# Reading an Antibody Interface on a Response Regulator Receiver Protein

The target is a response regulator receiver protein from Caballeronia choica.

Target sequence: MQASTHHRSIHRLWTSRSFAAVRPPLAALIVDDDDALTAALEDVLRSEGLEPRIVHGGADALRVTQFWTPHVVVLDIQMPEFDGFRVAQALRTSPRLSLVPIIAHTSLAEREVVARGKACGMDAYCRKGDSPRVLLRLIRQVAPTDG

Starting antibody Fv, VH and VL, with each chain numbered sequentially from 1: VH: DVQLQESGPSLVKPSQTLSLTCSVTGDSKTFILWSWIRKFPGNRLEYMGYVLLDVYAEYNPSLKSRISITRDTSKNQYYLDLNSVTTEDTATYYCANGAAEYWGQGTLVTVSA VL: DIVLTQSPATLSVTPGNSVSLSCRASQSVSSDLHWYQQKSHESPRLLIKAASTLQSGIPSRFSGSGSGTDFTLSINSVETEDFGMYFCQQVETEPETFGGGTKLEIK

Structure prediction before any mutation:
């Protein structure tokens, strides 16, 4: 990827809170019902030493986190039955999960989602359609390692 | 401390609906998922299904046409309805939270003519 | 449905000895496997979640290992209160399923 002076960032932090350092390997929960996207993300994240877990809907995200605490959640907003706002709200009700970073990963424009995303406890935004490495950089920012 | 208690009939006739209640006491508002599990004679356990929050439920496909799991957060209770029971539904029924850290004591339900 | 095969069906042991209980899945369940103990007339008790995470209040003589299809519950220096049934459960693929159990009994 090439950076230039006219290149606009496609990701934003929505919070000023500090994020706790994590011990590798970084466990990332990826919540998205798009098979092709999630397969591509899984490949990139695993090649970088992360441990992604893919779930294809909001209900499965809530179920799997009953037994497991990810270091970061990458969360699609537009999903049937349990949209990403609802998943974020539910995760924030659990003391064990309430501080886990949540990245909104969506094709919606930031202006459409930021107010509600912040109110639901989402920490950051990454727009779909760009290189998975942009998302990877944001993941490392919200789930930094000690070293 | 969280405690779960199953209640309902111990004897149900074939073709009727089995209805059980799980009453929850203690601080349970941090739990998102509540489930029903049953244990048949012979020690076989079957996960029946769960309700997320109070609006979304998923069921074991083997039961999907006959089962309903619902929750009333105002009463801190959740419910199992199993329609059209047969003698093969004779089991001990347990409610549990999603992490399975808390289980009720179990209630034996016999389906017999 | 994912079939979990537990072996042996019955394991006789003298207190003080160590044992290993096996759970084998018909397909990979990654690390999404739990272990339970159930004594007579009691409800199941969660021992190990996610293959290897020991639950609060469970003695450290219990441990879990494995991933994919092969999982082991180990009990170092079995005590008399450890006798009873042991079940594994996979939670990776719906419907969630249990193994048939291993009975741990005094030799």
């Amino acid at each position: 990827m090439q950076a230039s002076t006219h290149h606009r960032s496609i990701h934003r932090l929505w919070t000023s809170r500090s994020f706790a350092a994590v011990r590798p390997p970084l466990a990332a929960l990826i919540v998205d019902d798009d098979d092709a996207l999630t397969a591509a993300l899984e490949d990139v994240l695993r090649s970088e030493g992360l441990e992604p877990r893919i779930v294809h809907g909001g209900a499965d995200a809530l179920r799997v986190t009953q037994f497991w605490t990810p270091h970061v959640v990458v969360l699609d907003i537009q999903m049937p039955e349990f949209d990403g706002f609802r998943v974020a709200q539910a995760l924030r009700t659990s003391p064990r999960l309430s501080l886990v970073p949540i990245i909104a990963h969506t094709s919606l424009a930031e202006r459409e989602v930021v107010a509600r995303g912040k109110a639901c406890g989402m920490d950051a935004y990454c727009r779909k359609g760009d290189s998975p490495r942009v998302l990877l950089r944001l993941i490392r920012q919200v789930a930094p390692t000690d070293g | 401390d969280v405690q779960l208690q199953e209640s309902g009939p111990s004897l149900v006739k074939p073709s009727q609906t089995l209805s059980l209640t799980c009453s929850v006491t203690g601080d349970s508002k941090t739990f998102i998922l509540w489930s029903w599990i049953r244990k048949f004679p012979g020690n076989r356990l079957e996960y029946m299904g769960y309700v997320l929050l109070d609006v979304y439920a998923e069921y074991n496909p083997s039961l999907k046409s006959r089962i309903s799991i619902t929750r009333d957060t105002s009463k801190n209770q959740y419910y199992l309805d199993l329609n059209s029971v047969t003698t093969e539904d004779t089991a001990t029924y347990y409610c549990a939270n999603g992490a399975a850290e808390y289980w009720g004591q179990g209630t034996l339900v016999t389906v017999s003519a | 449905d994912i079939v979990l095969t537990q072996s042996p069906a019955t394991l006789s042991v003298t207190p003080g000895n160590s044992v290993s209980l096996s759970c084998r899945a018909s397909q990979s369940v990654s690390s999404d496997l739990h272990w339970y103990q159930q004594k007579s007339h009691e409800s199941p008790r969660l021992l190990i979640k996610a293959a290897s995470t020991l639950q609060s209040g469970i003695p450290s003589r219990f441990s879990g290992s494995g991933s994919g299809t092969d999982f082991t519950l180990s009990i170092n220096s079995v005590e008399t209160e450890d006798f009873g049934m042991y079940f594994c459960q996979q939670v990776e693929t719906e419907p969630e399923t249990f193994g048939g159990g291993t009975k741990l009994e005094i030799k």

Every structure and every binding outcome described here is computed by a prediction model; none has been measured in the lab.

## CDR-L3 beside R63

Is VL E92Y predicted to be tolerated without loss of affinity?

Result: Yes, and predicted affinity even improves, so E92Y joins the current lead. Position 92 sits in CDR-L3, where the backbone of E92 hydrogen-bonds to the target's R63. Y92 makes only slight contact with that arginine, and VH I32 also stops packing against the target's A90. The contacts shrink, so they don't explain the gain. One possibility is that a neutral residue sits more easily beside the two other acids in this loop, E94 and E96.

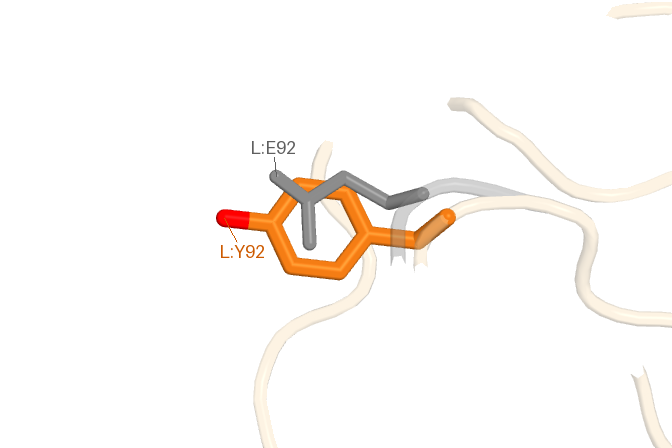
Close-up of VL E92Y, with the old side chain in gray and the new one in orange; no target residue is close enough to be drawn in blue. Here and below, any dashes link polar atoms that lie close in one sampled model; the text counts only contacts that most of the models share.

## From the F82 patch to R53

Does the VH Y56Q / VL A50W / VL E94Y variant give the target a stronger predicted partner than the current lead?

Result: No, a much weaker one is predicted, and the lead stays as it was. VH Y56, in CDR-H2, packs against the target's A59, E81 and F82. VL A50, in CDR-L2, only brushes F67, while VL E94 forms a salt bridge with R63 but also sits near the like-charged D60. The model finds no reliable placement for the variant, so its new contacts can't be read. Glutamine lacks the aromatic ring that Y56 offers F82, which may contribute, but the three mutations can't be separated.

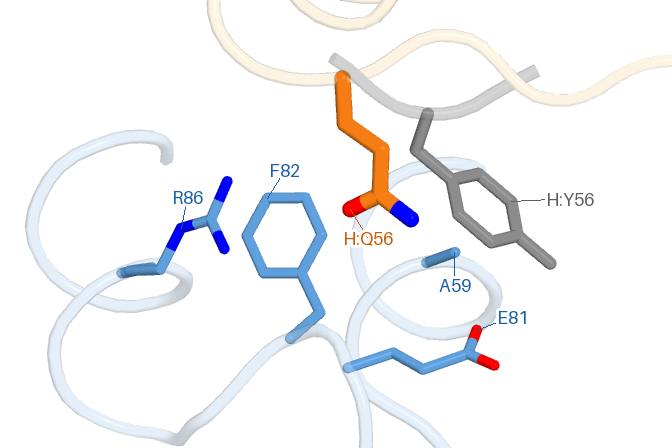
Close-up of VH Y56Q near the target's A59, E81, F82 and R86.

Might the VL D32P variant be expected to bind the target more poorly?

Result: Yes, far poorer binding is expected, and D32 is kept. This CDR-L1 aspartate does two jobs in the lead: it forms a salt bridge with the target's R53 and packs against F67. The variant has no trustworthy pose to compare. Here a single mutation carries the whole result, and the likely reason is simple: proline has no charge to pair with an arginine.

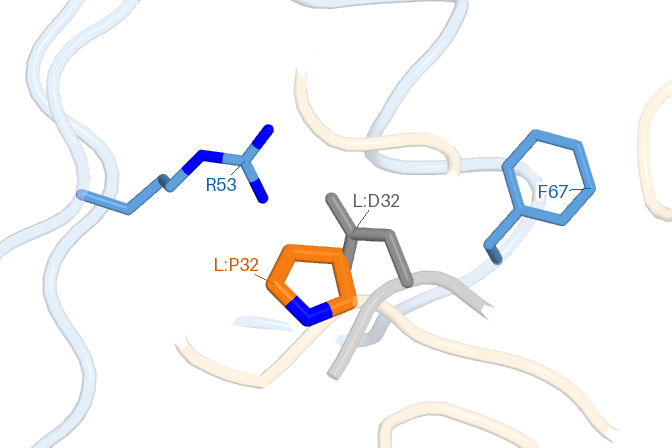
Close-up of VL D32P near the target's R53 and F67.

Does the VH L52R / L53Y / G98D variant outperform the current lead at predicted binding?

Result: No, it underperforms by a wide margin in the predictions, and none of the three mutations is kept. L52 and L53 are neighbors in CDR-H2. L52 packs against the target's A59, L62 and F82, and L53 against F82 and A90. G98, in CDR-H3, lies lightly against Q66. Again the predicted complex is too uncertain for new contacts to be assigned. Placing a charged arginine against such a greasy surface is a plausible cost, though the tyrosine or the aspartate could be to blame as well.

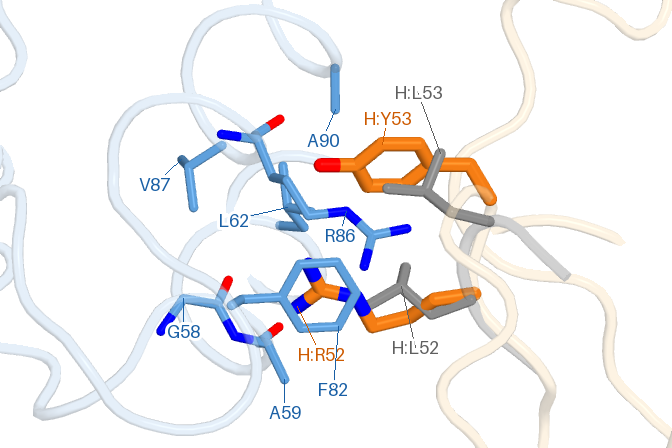
Close-up of VH L52R and L53Y, laid onto the earlier design's pose, near the target's G58, A59, L62, F82, R86, V87 and A90.

## CDR-L3 and the VH loops near Q66

Suppose VL E96Y were present. Would this binder become a poorer predicted binder of the target?

Result: Yes, a much poorer one by prediction, so E96 remains in the lead. E96 is in CDR-L3 and forms a salt bridge with the target's R63. Tyrosine can't replace that charge pairing. Still, the variant's pose is unreliable, so the contacts can't show whether the lost salt bridge is the cause.

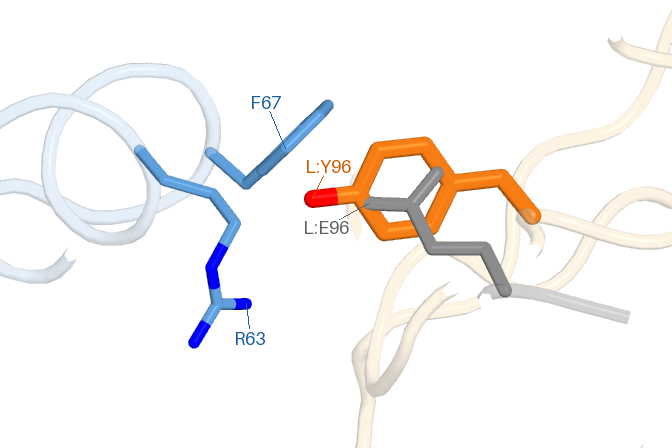
Close-up of VL E96Y near the target's R63 and F67.

Is the VH K29A / A99D variant predicted to be tolerated without loss of affinity?

Result: No, some affinity is predicted to be lost, and both mutations are dropped. K29, in CDR-H1, has no steady contact with the target, and neither does A29. At position 99 in CDR-H3, contact actually grows: A99 only grazes the target's Q66, while D99 packs against it. VH I32 also packs against A90 here. More contact with a worse outcome is a puzzle that these contacts don't solve, and the two mutations aren't tested apart.

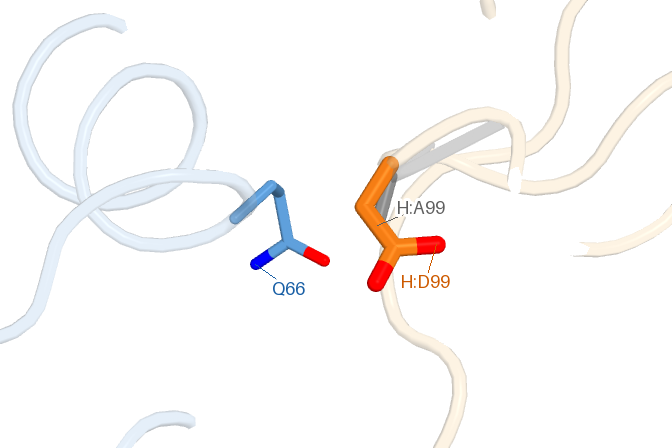
Close-up of VH A99D near the target's Q66.

## The charges around R63, and the edge at P95

Does VL E94L give the target a stronger predicted partner than the current lead?

Result: Yes, a stronger partner is predicted, and E94L is carried forward. In the lead, E94 forms a salt bridge with the target's R63 while sitting close to D60, another acid. L94 gives up the salt bridge and touches R63 only lightly, and VL K49 stops packing against F67. The gain may come from removing the repulsion between E94 and D60, which would have to outweigh the lost salt bridge.

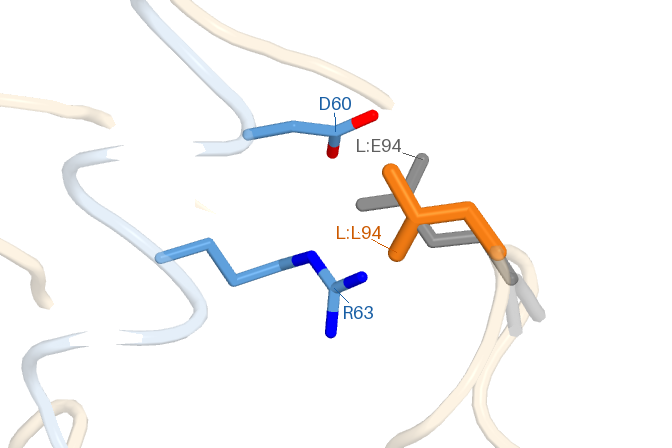
Close-up of VL E94L near the target's D60 and R63.

Might the VH T30G / VL E96Y variant be expected to bind the target more poorly?

Result: No, it is expected to bind better, and both mutations enter the lead. In CDR-H1, T30 packs against the target's P95, while G30 only skims T93 and S94. In CDR-L3, E96 exchanges its salt bridge with R63 for a tyrosine that both hydrogen-bonds to R63 and packs against it. The backbone hydrogen bond from VL Y92 to R63 disappears. E96Y on its own was strongly unfavorable earlier, when E94 was still present. Now L94 is in place and T30G comes along, and nothing here isolates which difference matters.

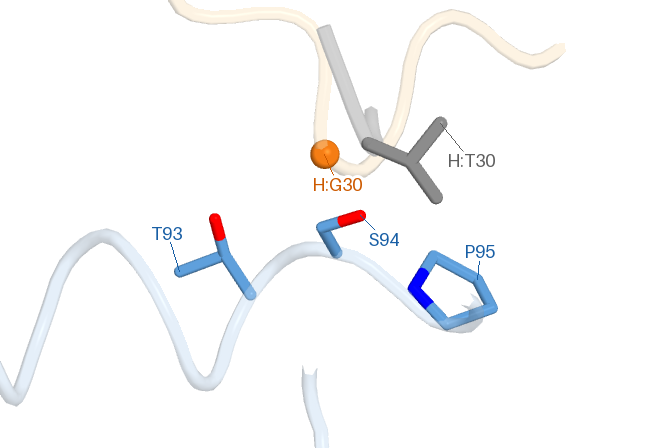
Close-up of VH T30G near the target's T93, S94 and P95.

## CDR-H2 at R63, CDR-H1 over L62

Does the VH Y50T variant outperform the current lead at predicted binding?

Result: No, it underperforms in the predictions, and Y50 stays. Y50, in CDR-H2, packs against the target's R63, and T50 has no steady contact at all. Nearby residues shift: I32 exchanges Q66 for A90, L33 reaches L62, and VH E58 comes near the like-charged D60. Threonine is probably too small, and has no aromatic ring, to replace tyrosine beside the arginine.

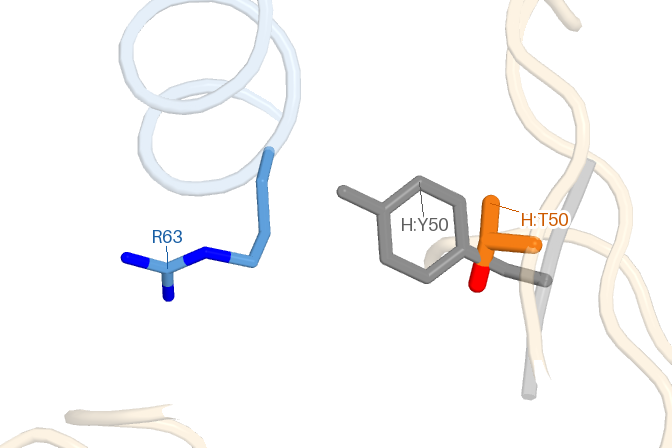
Close-up of VH Y50T near the target's R63.

Suppose VH I32L / VH A57T / VL S30R were present. Would this binder become a poorer predicted binder of the target?

Result: No, a better one is predicted, and all three mutations are carried forward. In CDR-H1, I32 packs against the target's L62 and Q66. L32 keeps both contacts, adds A90, and gains a backbone hydrogen bond to Q66. Position 57 in CDR-H2 has no steady contact before or after. In CDR-L1, S30 is also without contact, but R30 lands near R46 and R53, two residues of its own charge, which should not help by itself. Leucine's broader packing is the most visible gain, though the three mutations are only seen together.

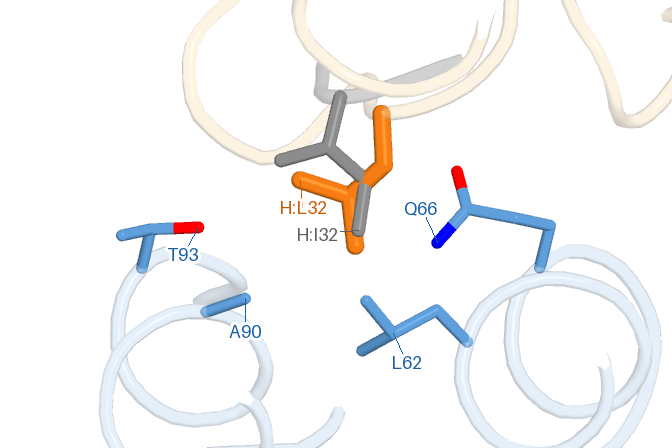
Close-up of VH I32L near the target's L62, Q66, A90 and T93.

## The middle of the interface, around Q66

Is VH A99G predicted to be tolerated without loss of affinity?

Result: Yes, it is tolerated, with predicted affinity about unchanged. With no gain to justify a switch, the lead keeps A99. In the lead, this CDR-H3 alanine packs against the target's Q66, and G99 barely reaches it. Elsewhere, VL K49 packs against F67 and the backbone of VL Y92 hydrogen-bonds to R63. Alanine and glycine differ by a single methyl group, so a small effect is unsurprising.

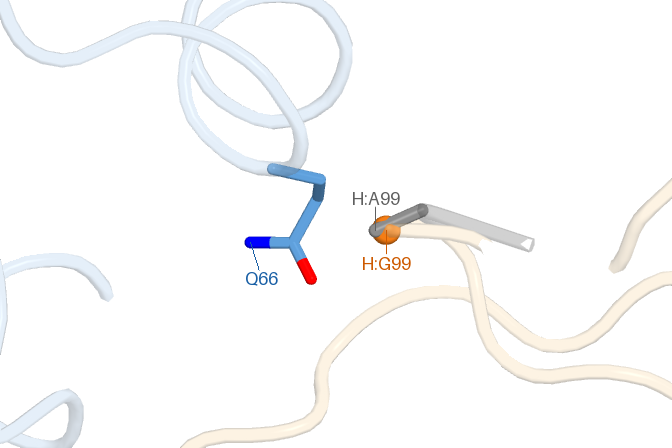
Close-up of VH A99G near the target's Q66.

Does the VH S28T / VH L33V / VL Y92W variant give the target a stronger predicted partner than the current lead?

Result: Yes, a stronger partner is predicted, and the lead takes on all three mutations. S28, in CDR-H1, has no steady contact, and neither does T28. In the same loop, L33 packs against the target's R63 and Q66, while the smaller V33 keeps only Q66. In CDR-L3, W92 touches R63 as lightly as Y92 does. The new contacts appear elsewhere: the backbone of VH G30 hydrogen-bonds to Q66, and VH A99 packs against F67. Those may help, but which mutation brings them about is unknown.

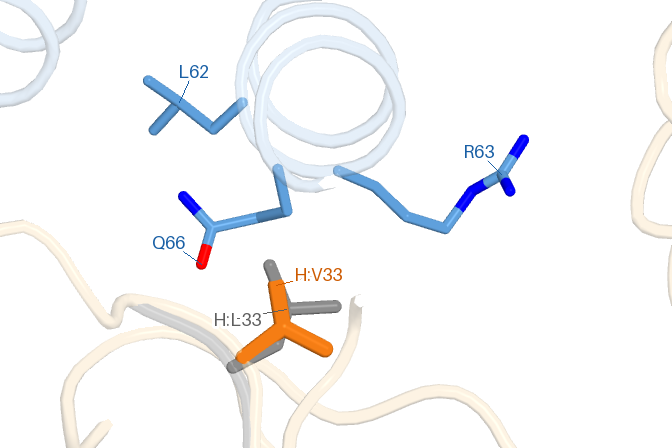
Close-up of VH L33V near the target's L62, R63 and Q66.

## R63 from the VL side, F82 from the VH side

Might the VL Y96W variant be expected to bind the target more poorly?

Result: Yes, much poorer binding is expected, and Y96 is kept. In the lead, this CDR-L3 tyrosine both hydrogen-bonds to the target's R63 and packs against it. W96 still packs there, but the hydrogen bond is gone. Tryptophan is aromatic too, but it is bulkier and lacks tyrosine's hydroxyl, so an aromatic ring alone does not seem to be enough at this spot.

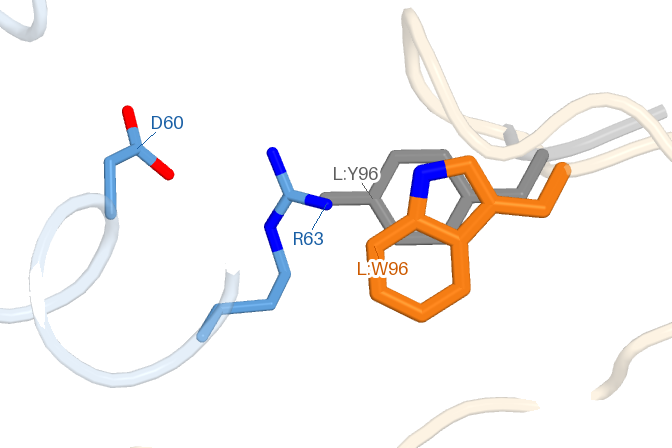
Close-up of VL Y96W near the target's D60 and R63.

Does the VH L53D variant outperform the current lead at predicted binding?

Result: No, it falls far short in the predictions, and L53 stays. In CDR-H2, L53 packs against the target's F82. D53 loses that contact and forms a salt bridge with R86 instead. On paper that looks like a fair trade, but the prediction says otherwise. The likely reason is that a charged side chain is a poor match for the greasy surface of F82.

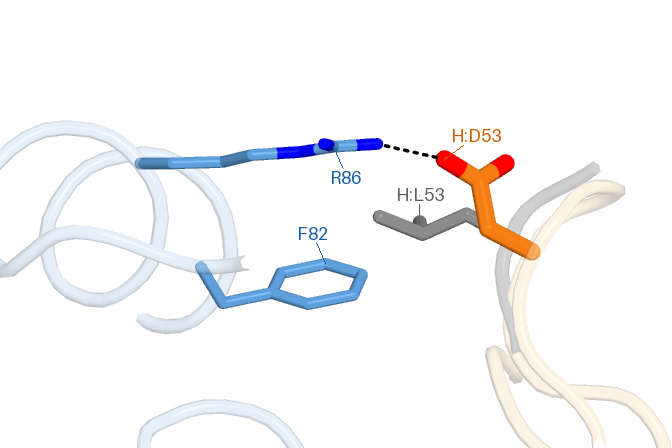
Close-up of VH L53D near the target's F82 and R86.

## Where CDR-H1, CDR-H2 and CDR-L3 meet

Suppose VH L32G / VH Y50N / VL V91L were present. Would this binder become a poorer predicted binder of the target?

Result: Yes, a far poorer one by prediction, and the lead is unchanged. L32 packs against the target's L62, Q66 and A90 and adds a backbone hydrogen bond to Q66. Y50 packs against R63. V91, in CDR-L3, packs against F67, and its backbone hydrogen-bonds to R63. The model can't place the variant with confidence. Glycine has no side chain with which to cover L62 and A90, which is a likely part of the loss, but the shares of the three mutations remain unknown.

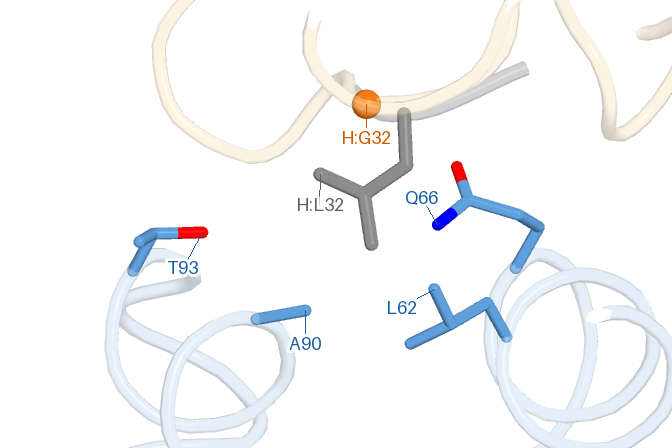
Close-up of VH L32G near the target's L62, Q66, A90 and T93.

Is the VH Y50N / VL R30K variant predicted to be tolerated without loss of affinity?

Result: No, affinity is predicted to drop, and the lead keeps Y50 and R30. N50 loses the packing against the target's R63 and finds no steady contact of its own. R30 sits near the like-charged R46, and K30 has no steady contact. VH L53 does pack against L62, but VH E58 comes near the acidic D60. Asparagine, small and without a ring, probably can't do tyrosine's job beside R63, though the lysine may also play a part.

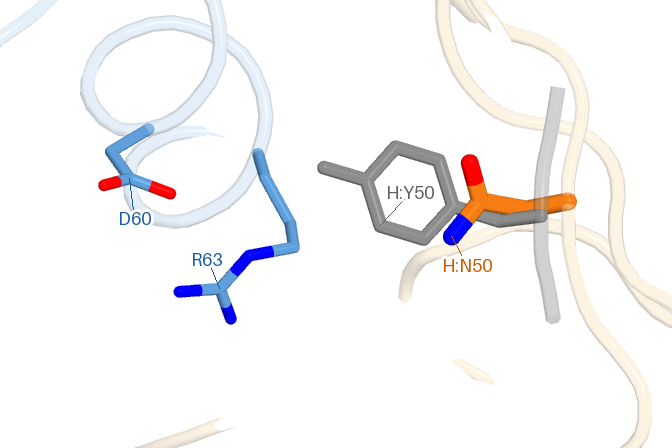
Close-up of VH Y50N near the target's D60 and R63.

## The final design

The best design overall is the lead set by S28T / L33V / Y92W. Relative to the start, it carries S28T, T30G, I32L, L33V and A57T in VH, and S30R, E92W, E94L and E96Y in VL. It is predicted to bind far better than the starting antibody.

Final design, VH and VL: VH: DVQLQESGPSLVKPSQTLSLTCSVTGDTKGFLVWSWIRKFPGNRLEYMGYVLLDVYTEYNPSLKSRISITRDTSKNQYYLDLNSVTTEDTATYYCANGAAEYWGQGTLVTVSA VL: DIVLTQSPATLSVTPGNSVSLSCRASQSVRSDLHWYQQKSHESPRLLIKAASTLQSGIPSRFSGSGSGTDFTLSINSVETEDFGMYFCQQVWTLPYTFGGGTKLEIK

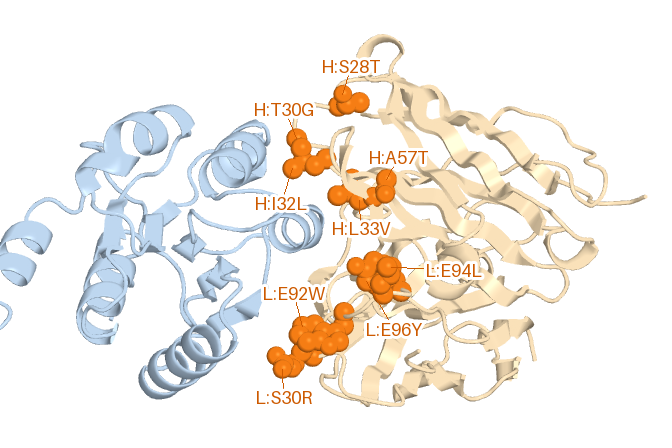
The whole final complex, with the target in pale blue, the binder in pale orange, and the side chains that differ from the start shown as orange spheres.

## What this target wants from a binder

The predictions favor a greasy CDR-H2 against the target's A59, L62 and F82. VH L53 is the clearest case, since aspartate alone is strongly unfavorable there, even with a new salt bridge. L52 and Y56 pack on the same patch and look worth keeping, but their replacements were only tried alongside other mutations.

In CDR-H1, a branched greasy residue at VH 32 suits L62, Q66 and A90. Leucine arrived with a gain and glycine with a large loss, both in company. VH 50 favors tyrosine against R63: threonine alone is worse, and asparagine does poorly in both of its combinations. At VH 99, alanine and glycine are about equal, while aspartate appeared in a weaker pair.

On the VL side, the predictions favor an acid at D32 to pair with R53. Around R63, fewer acids seem better: E92Y and E94L each help alone, though tyrosine at 94 was part of a failed trio. Position 96 depends on its surroundings. Tyrosine is strongly unfavorable while E94 is present, yet part of a better design later, and tryptophan is then a poor substitute for it.

What to avoid, then, is charge against F82, small side chains at VH 50, and proline at VL 32. The benefits of VH G30 and VL R30 remain unproven, because neither was tested alone.